# Side-chain swaps in a minibinder against a cupin

The target is a cupin from Actinomycetes.

Target sequence: MTYVDLFQSAVRLAEVGGRIEVGERRMVGDAPGWQVAVFRVETDAELHADLWEMHPSSDEVVCVWSGGLRIVLRDAVGDGEGPPVALGPGGAFVVPRGRWHRLEADGPVEVMSIGVRTGTHLEPRADGVGVRG

Starting binder sequence: MTEKERLDIEIKAVHAEMMSLIKNNKGLTAEQLKEQAEALFEKGMGIIKQMKAAGANPALGNYNLEILGLLLKQKYEKKAQ

Co-folded model of the target and the binder:
Amino acid sequence: MTYVDLFQSAVRLAEVGGRIEVGERRMVGDAPGWQVAVFRVETDAELHADLWEMHPSSDEVVCVWSGGLRIVLRDAVGDGEGPPVALGPGGAFVVPRGRWHRLEADGPVEVMSIGVRTGTHLEPRADGVGVRG
Amino acid sequence: MTEKERLDIEIKAVHAEMMSLIKNNKGLTAEQLKEQAEALFEKGMGIIKQMKAAGANPALGNYNLEILGLLLKQKYEKKAQ
Repeated sequence: MTYVDLFQSAVRLAEVGGRIEVGERRMVGDAPGWQVAVFRVETDAELHADLWEMHPSSDEVVCVWSGGLRIVLRDAVGDGEGPPVALGPGGAFVVPRGRWHRLEADGPVEVMSIGVRTGTHLEPRADGVGVRG
Repeated sequence: MTEKERLDIEIKAVHAEMMSLIKNNKGLTAEQLKEQAEALFEKGMGIIKQMKAAGANPALGNYNLEILGLLLKQKYEKKAQ
């Protein structure tokens, strides 16, 4: 029996065999399997609103535990963006495999992500990259 | 200053150096950028290890380190093309 603090560690679900492992949260997985990761954003630094993300290996579930979150998908063709989709506690959004997206919030939020991280790619928005601190 | 506070300052400084390298690398070859990026990533990992040993919560610092590391890797791989 293993206690997990999801604010510190991620859980990885094996595709076969029903194994669950505890490890560090990863942006790019070097092993197969689904990662369950939880982010607590308490300051203006941590949602990567200045980055686009894309996960080519699976759909991704984004679920809000507390606070409010917006998801913005980039259009599949061209440089356009769809409208922000607002999520509150208990709300979830399924990001289709291969779709570039970003997350935004105006204040504290706790968010869970479930997906396969193999091949994850990042792209800065037009004004470059920052780590909000 | 506590050890936890010092380590927080140190990891954020590494993040800032990595961000500067992402923005300012036109004069570097792919191999030079890779060498510098890997050195900063290893420095950050060392600080993360110290945070764990000190009982600090390293999750945000480590996650940012991975994001910045991936951005640098993508950049030096593109330069190598």

Every structure and binding outcome here is computed rather than measured.

## Helix 3 and the surrounding contacts

Is E66W with Q74Y expected to enhance or reduce affinity? In the starting binder, Glu66 forms a salt bridge with target Arg26 and a hydrogen bond to the Met27 backbone. Binder Gln74 rests against target His121 and hydrogen-bonds to the Leu122 backbone.

It is expected to reduce it, so the starting design remains the current lead. The variant has no reliable modelled pose. Aromatic rings may be poor substitutes for these polar groups, but this round cannot separate the swaps.

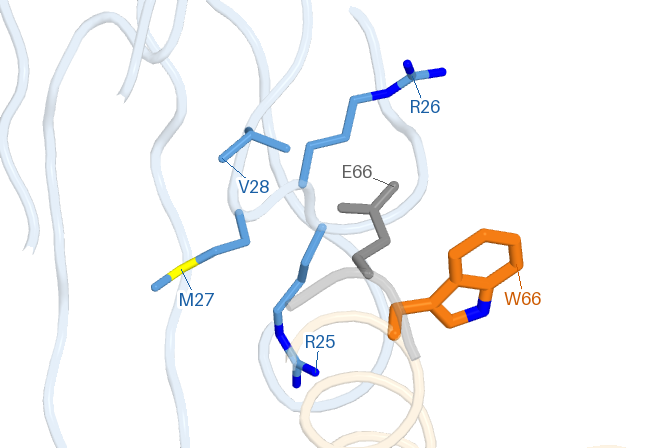
E66W beside target Arg25, Arg26, Met27 and Val28, with the old side chain gray, the new one orange and target residues blue. These views use one predicted model apiece and draw its polar contacts as dashes; only those that persist from model to model count as bonds in the text.

In predicted binding, is K23L with L60I an improvement or a regression? Binder Lys23 has no lasting contact, while Leu60 lies against target Glu46.

Neither; it performs on par and is set aside. Binder Leu23 stays unengaged, Ile60 touches target Val41 and Glu46, and binder Met19 picks up target Val129. The similar side chains of leucine and isoleucine probably do much the same job.

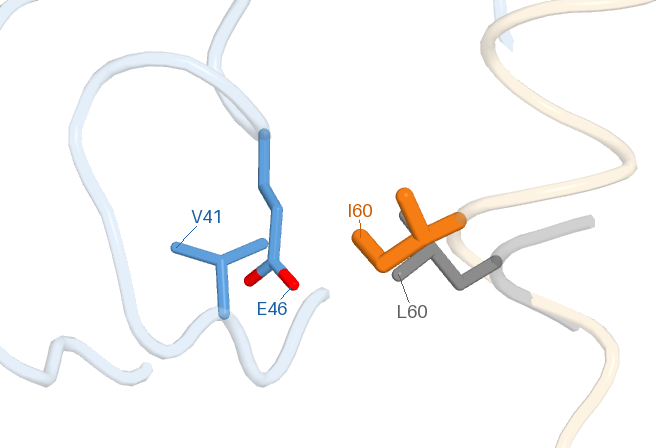
L60I beside target Val41 and Glu46.

What is the modelled binding outcome of I67V with Q74H? Binder Ile67 sits among target Met27, His48 and Leu122, and binder Gln74 bonds to the backbone of that leucine.

No meaningful shift, and neither swap is kept. Binder Val67 loses target Leu122, and binder His74 has no stable partner. The binder moves, however, and gains contacts that may compensate, including a salt bridge from its Lys12 to target Glu46.

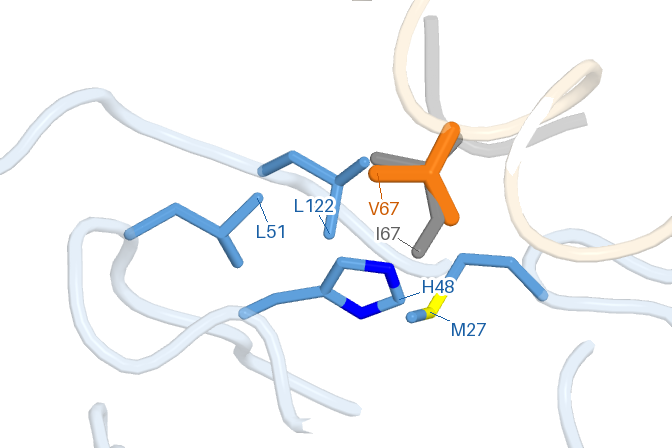
I67V among target Met27, His48, Leu51 and Leu122.

What happens to predicted affinity when K52H and Q74L are introduced? Binder Lys52 pairs with the opposite charge of target Glu24, while binder Gln74 meets target His121 and Leu122.

It falls, and the variant cannot be placed with confidence. Histidine is mostly uncharged and leucine's side chain cannot hydrogen-bond, so either swap could cost a polar link.

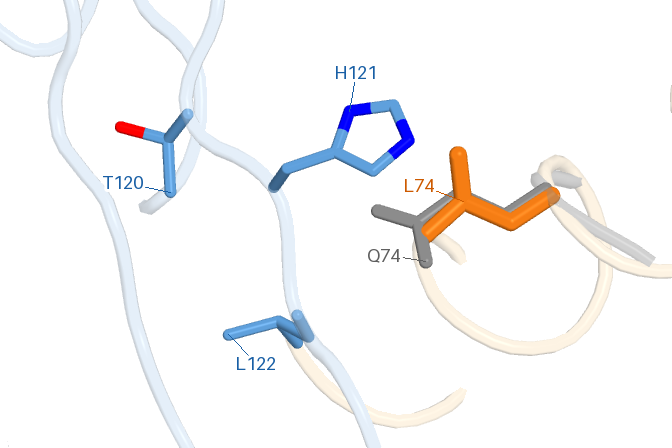
Q74L laid onto the earlier design's pose, near target Thr120, His121 and Leu122.

After Q74F alone, is the binder predicted to attach better? This swap replaces the amide that bonds to the backbone of target Leu122.

No, it is predicted to attach less well, with no dependable pose. A large nonpolar ring probably suits this exposed backbone poorly. The hydrogen bond may not be the whole story, since the binder tolerates His74 without it when Val67 is also present.

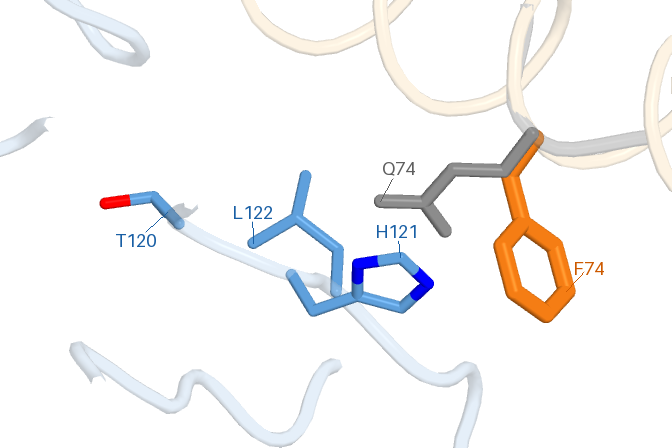
Q74F laid onto the earlier design's pose, near target Thr120, His121 and Leu122.

## The target's tail and loops

Is K23Y expected to strengthen or weaken binding? Binder Lys23, on helix 1, has no regular partner on the target.

It is expected to do neither, and the current lead stands. Binder Tyr23 and Met19 both reach Val129 in the target's tail, which may be too mobile to offer much grip.

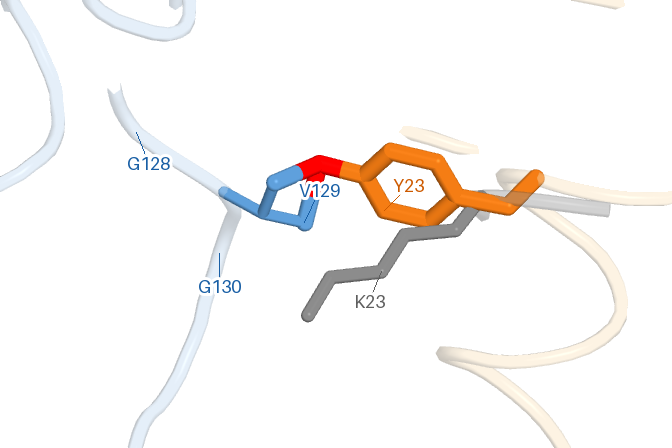
K23Y near target Gly128, Val129 and Gly130.

Is E66Y a predicted improvement or regression over the current lead? Binder Glu66 engages the charge of target Arg26 and the backbone of Met27.

A regression, and no convincing pose emerges. Tyrosine lacks the negative charge that complements arginine, a likely reason for the loss.

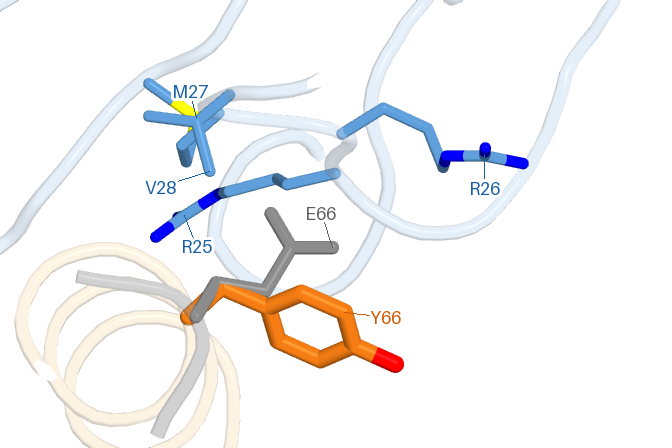
E66Y beside target Arg25, Arg26, Met27 and Val28.

What is the computed binding outcome of A59L with Q74K? Binder Ala59 grazes target Phe7 and Arg25, while binder Gln74 contacts target His121 and Leu122.

A reduction, with the pose left uncertain. Leucine might crowd the target's loops, or lysine might stand in poorly for the amide; neither can be blamed alone.

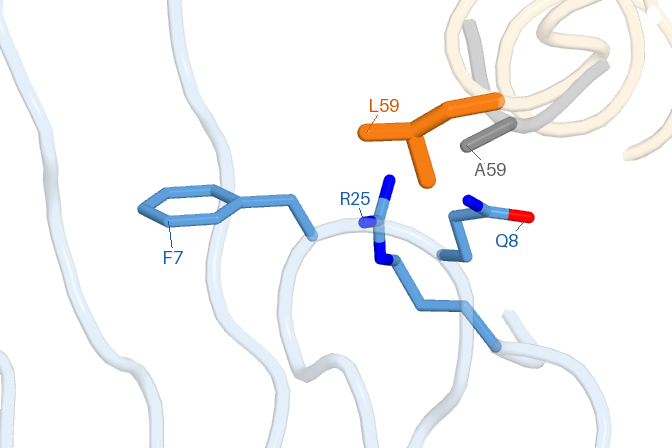
A59L laid onto the earlier design's pose, near target Phe7, Gln8 and Arg25.

What happens to modelled affinity with M19Y? Binder Met19 leans on target Val131.

It holds steady, and methionine stays. Binder Tyr19 touches target Val129 instead, apparently an even trade along the tail.

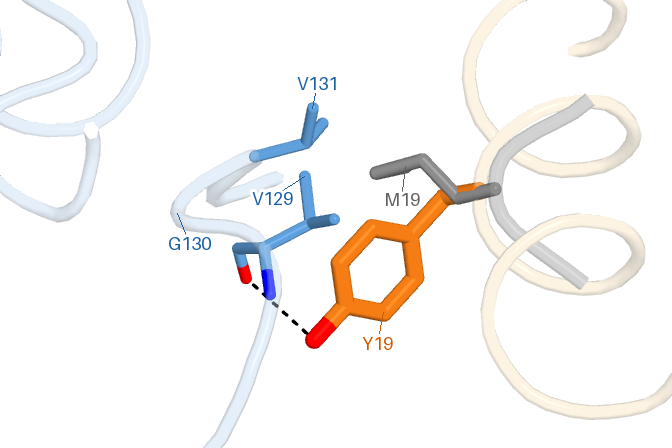
M19Y near target Val129, Gly130 and Val131.

## The middle of the interface

After Y63S, is the binder expected to attach better than before? Binder Tyr63 presses against target Met27, Phe39 and His48.

Yes, far better in the prediction, and this variant becomes the current lead. Binder Ser63 still touches target Met27 and hydrogen-bonds to Arg25, while binder Ala59 settles against target Gln8. The tyrosine may be too bulky despite its contacts, whereas serine plausibly lets the helix seat more comfortably and offers a hydroxyl to the arginine.

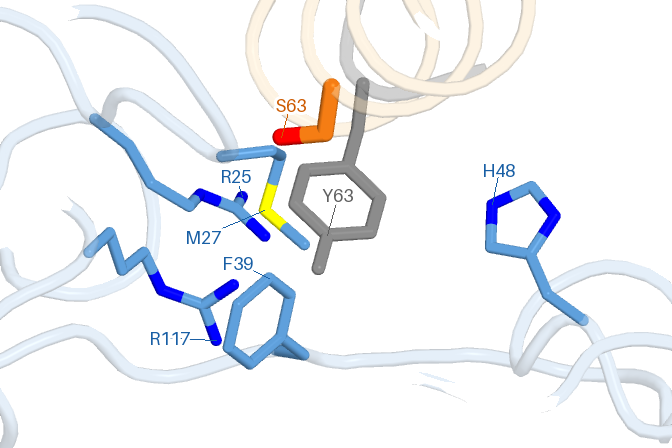
Y63S among target Arg25, Met27, Phe39, His48 and Arg117.

Is L68F expected to enhance or reduce affinity? In the current lead, binder Leu68 makes no persistent contact with the target.

It is expected to do neither, so it is not kept. Binder Phe68 reaches target His48, but the contact may be too peripheral to matter.

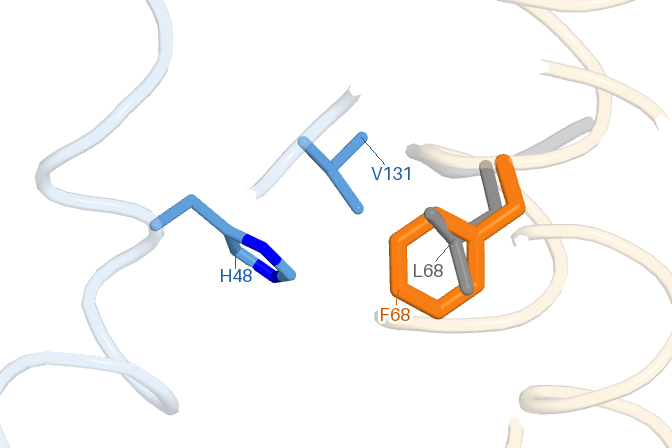
L68F near target His48 and Val131.

In modelled binding, is Q32E with L71A an improvement or a regression? Binder Gln32, on helix 2, has no settled contact, while Leu71 lies against target Leu51 and Leu122.

A large improvement, and both swaps join Y63S in the current lead. Binder Glu32 remains unengaged, and Ala71 touches only target Leu122. Binder Gln74 stops packing against that leucine, but binder Met19 now meets target Asp50 and Leu51, and binder Lys12 forms a salt bridge with target Glu46.

The smaller side chain may let helix 1 approach the target. The added negative charge could also contribute, as neither swap is tested alone.

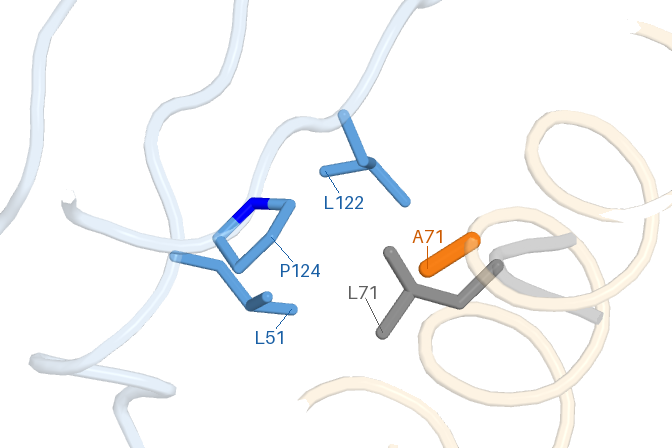
L71A beside target Leu51, Leu122 and Pro124.

What is the predicted binding outcome of A71E? Binder Ala71 rests its methyl group on target Leu122.

A large reduction, so alanine stays. Binder Glu71 touches target Leu51 and forms a salt bridge with Arg132, but the helix 1 contacts gained in the previous round disappear. A longer, charged side chain among nonpolar residues probably costs more than the new salt bridge repays.

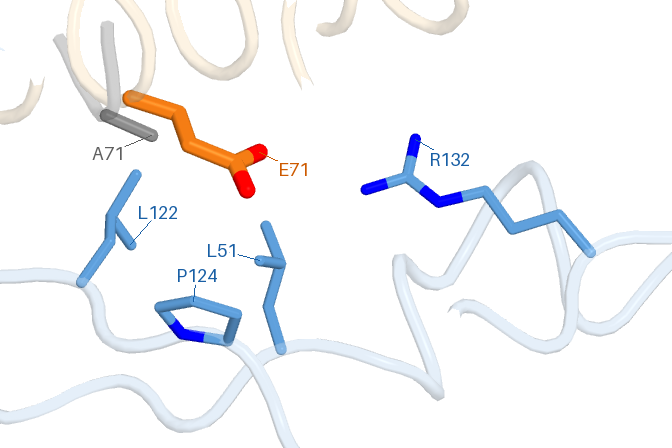
A71E among target Leu51, Leu122, Pro124 and Arg132.

What happens to computed affinity when L68F is introduced into this newer lead? Binder Leu68 now brushes target His48 and Leu51.

It holds steady, and leucine is retained. Binder Phe68 sits more fully against both residues, while binder Asn64 leaves target His48 to bond with the Glu46 backbone. The gains and losses may cancel.

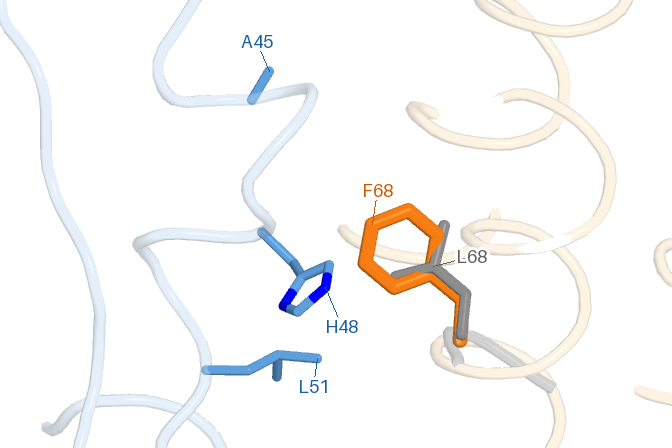
L68F beside target Ala45, His48 and Leu51.

## The start of helix 3 and the loop before it

After A59L with S63K, is the binder predicted to attach better? Binder Ala59 touches target Gln8, and binder Ser63 bonds to target Arg25 while resting on Met27.

No, it is predicted to attach far less well. Binder Leu59 contacts target Phe7, Gln8 and Arg25. Binder Lys63 lies against target Arg25, Met27 and Phe39 and bonds to the Glu46 backbone. Crowding from either swap, or repulsion between lysine and arginine, could outweigh these added contacts.

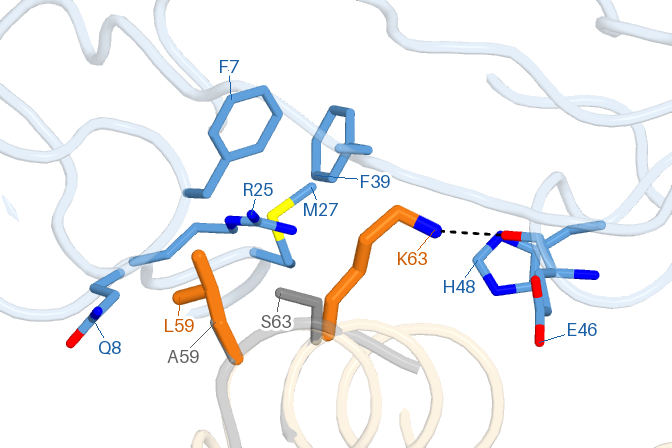
S63K and A59L among target Phe7, Gln8, Arg25, Met27, Phe39, Glu46 and His48.

Is E66L expected to raise or lower affinity? Binder Glu66 now touches target Val28 while keeping its salt bridge to Arg26 and its bond to the Met27 backbone.

It is expected to lower it. Binder Leu66 retains only the contact with target Val28. As with tyrosine here, a side chain without the carboxylate seems unable to replace those polar links.

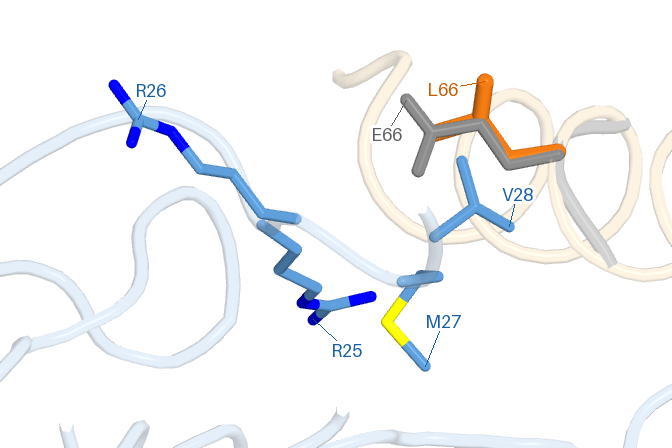
E66L beside target Arg25, Arg26, Met27 and Val28.

In predicted binding, is A59S a step forward or back? Binder Ala59 sits against target Gln8.

Neither; it performs on par, and alanine stays. Binder Ser59 keeps that contact and adds hydrogen bonds to target Arg25 and the Gln8 backbone. These may only repay the cost of giving up bonds to water.

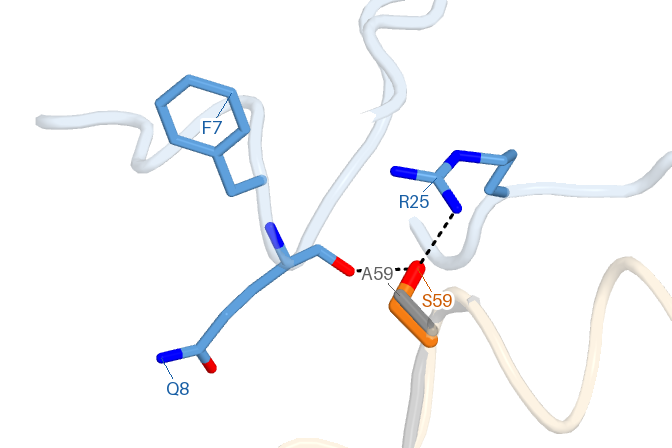
A59S near target Phe7, Gln8 and Arg25.

What is the modelled binding outcome of N64Q? Binder Asn64 touches target His48 and hydrogen-bonds to it.

No meaningful shift, so the current lead is unchanged. Binder Gln64 preserves those interactions, touches target Glu46 and bonds to the Ala45 backbone. Its greater flexibility may offset its longer reach.

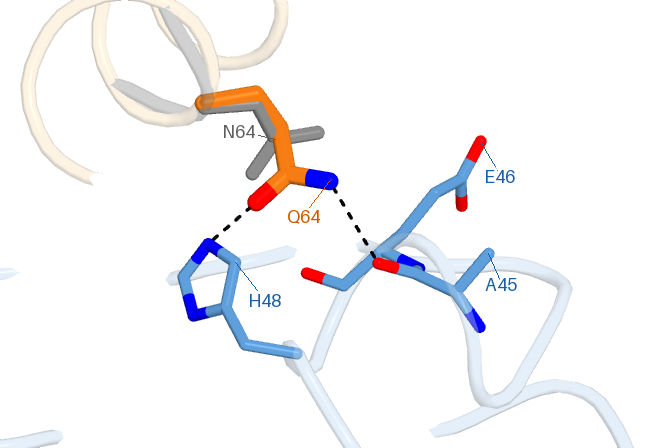
N64Q beside target Ala45, Glu46 and His48.

What happens to predicted affinity with N57V? Binder Asn57, in the loop before helix 3, bonds to the backbone of target Phe7 and lies against Gln8.

It falls, and asparagine stays. Binder Val57 finds no lasting partner. Although binder Leu60 gains target Phe39, the salt bridges to target Glu24 and Glu46 vanish, and binder Ala59 loses target Gln8. The amide probably pins the loop and helps align the wider interface.

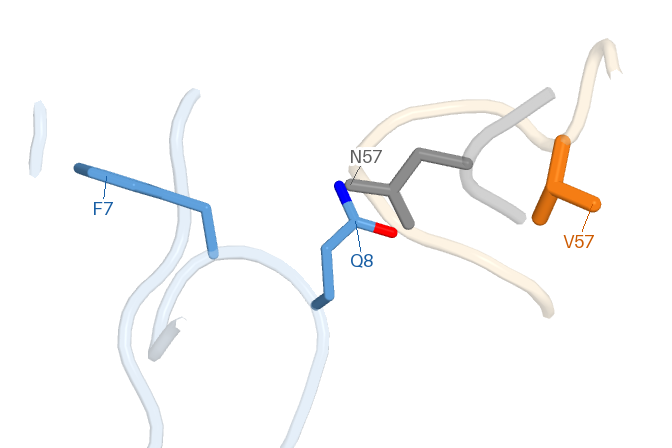
N57V near target Phe7 and Gln8.

## The whole interface

The best design overall carries Q32E, Y63S and L71A, and is predicted to bind far better than the start, with a confidently modelled interface.

Its sequence: MTEKERLDIEIKAVHAEMMSLIKNNKGLTAEELKEQAEALFEKGMGIIKQMKAAGANPALGNSNLEILGLALKQKYEKKAQ

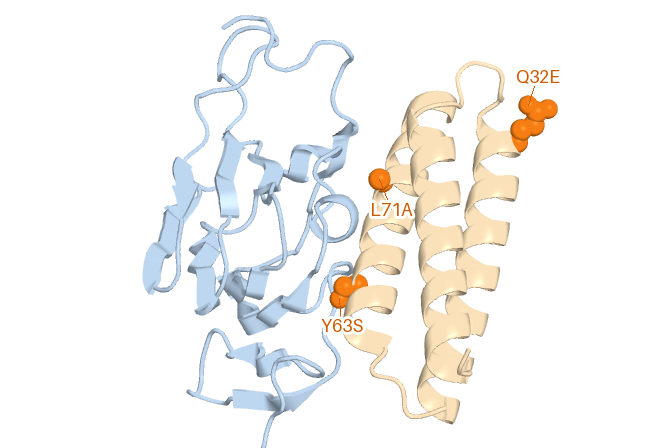
The final complex, with the target pale blue, the binder pale orange and the side chains that differ from the start as orange spheres.

The predictions favor a binder whose helix 3 combines small side chains with well-placed polar ones. Serine suits position 63, beside target Arg25, and alanine suits position 71, beside target Leu122, at least in the company of Q32E. Binder Leu60, Ile67 and Leu70 supply nonpolar packing against a surface that includes target Met27, Val28, Val41 and Leu122.

The favored polar anchors are a carboxylate at binder position 66, for target Arg26 and the Met27 backbone, and amides at binder positions 57 and 74, for the target backbone at Phe7 and around Leu122. Either asparagine or glutamine serves at position 64, and either alanine or serine at 59. Binder Lys12, Lys23 and Lys52 pair with target Glu46, Asp50 and Glu24 respectively, though none is shown to be essential alone.

The predictions argue against bulk at binder position 63, glutamate at 71, and hydrophobic replacements at 57, 66 or 74. Aromatic rings at 19, 23 or 68 bring no clear predicted gain: against this target, fit appears to count for more than added contact.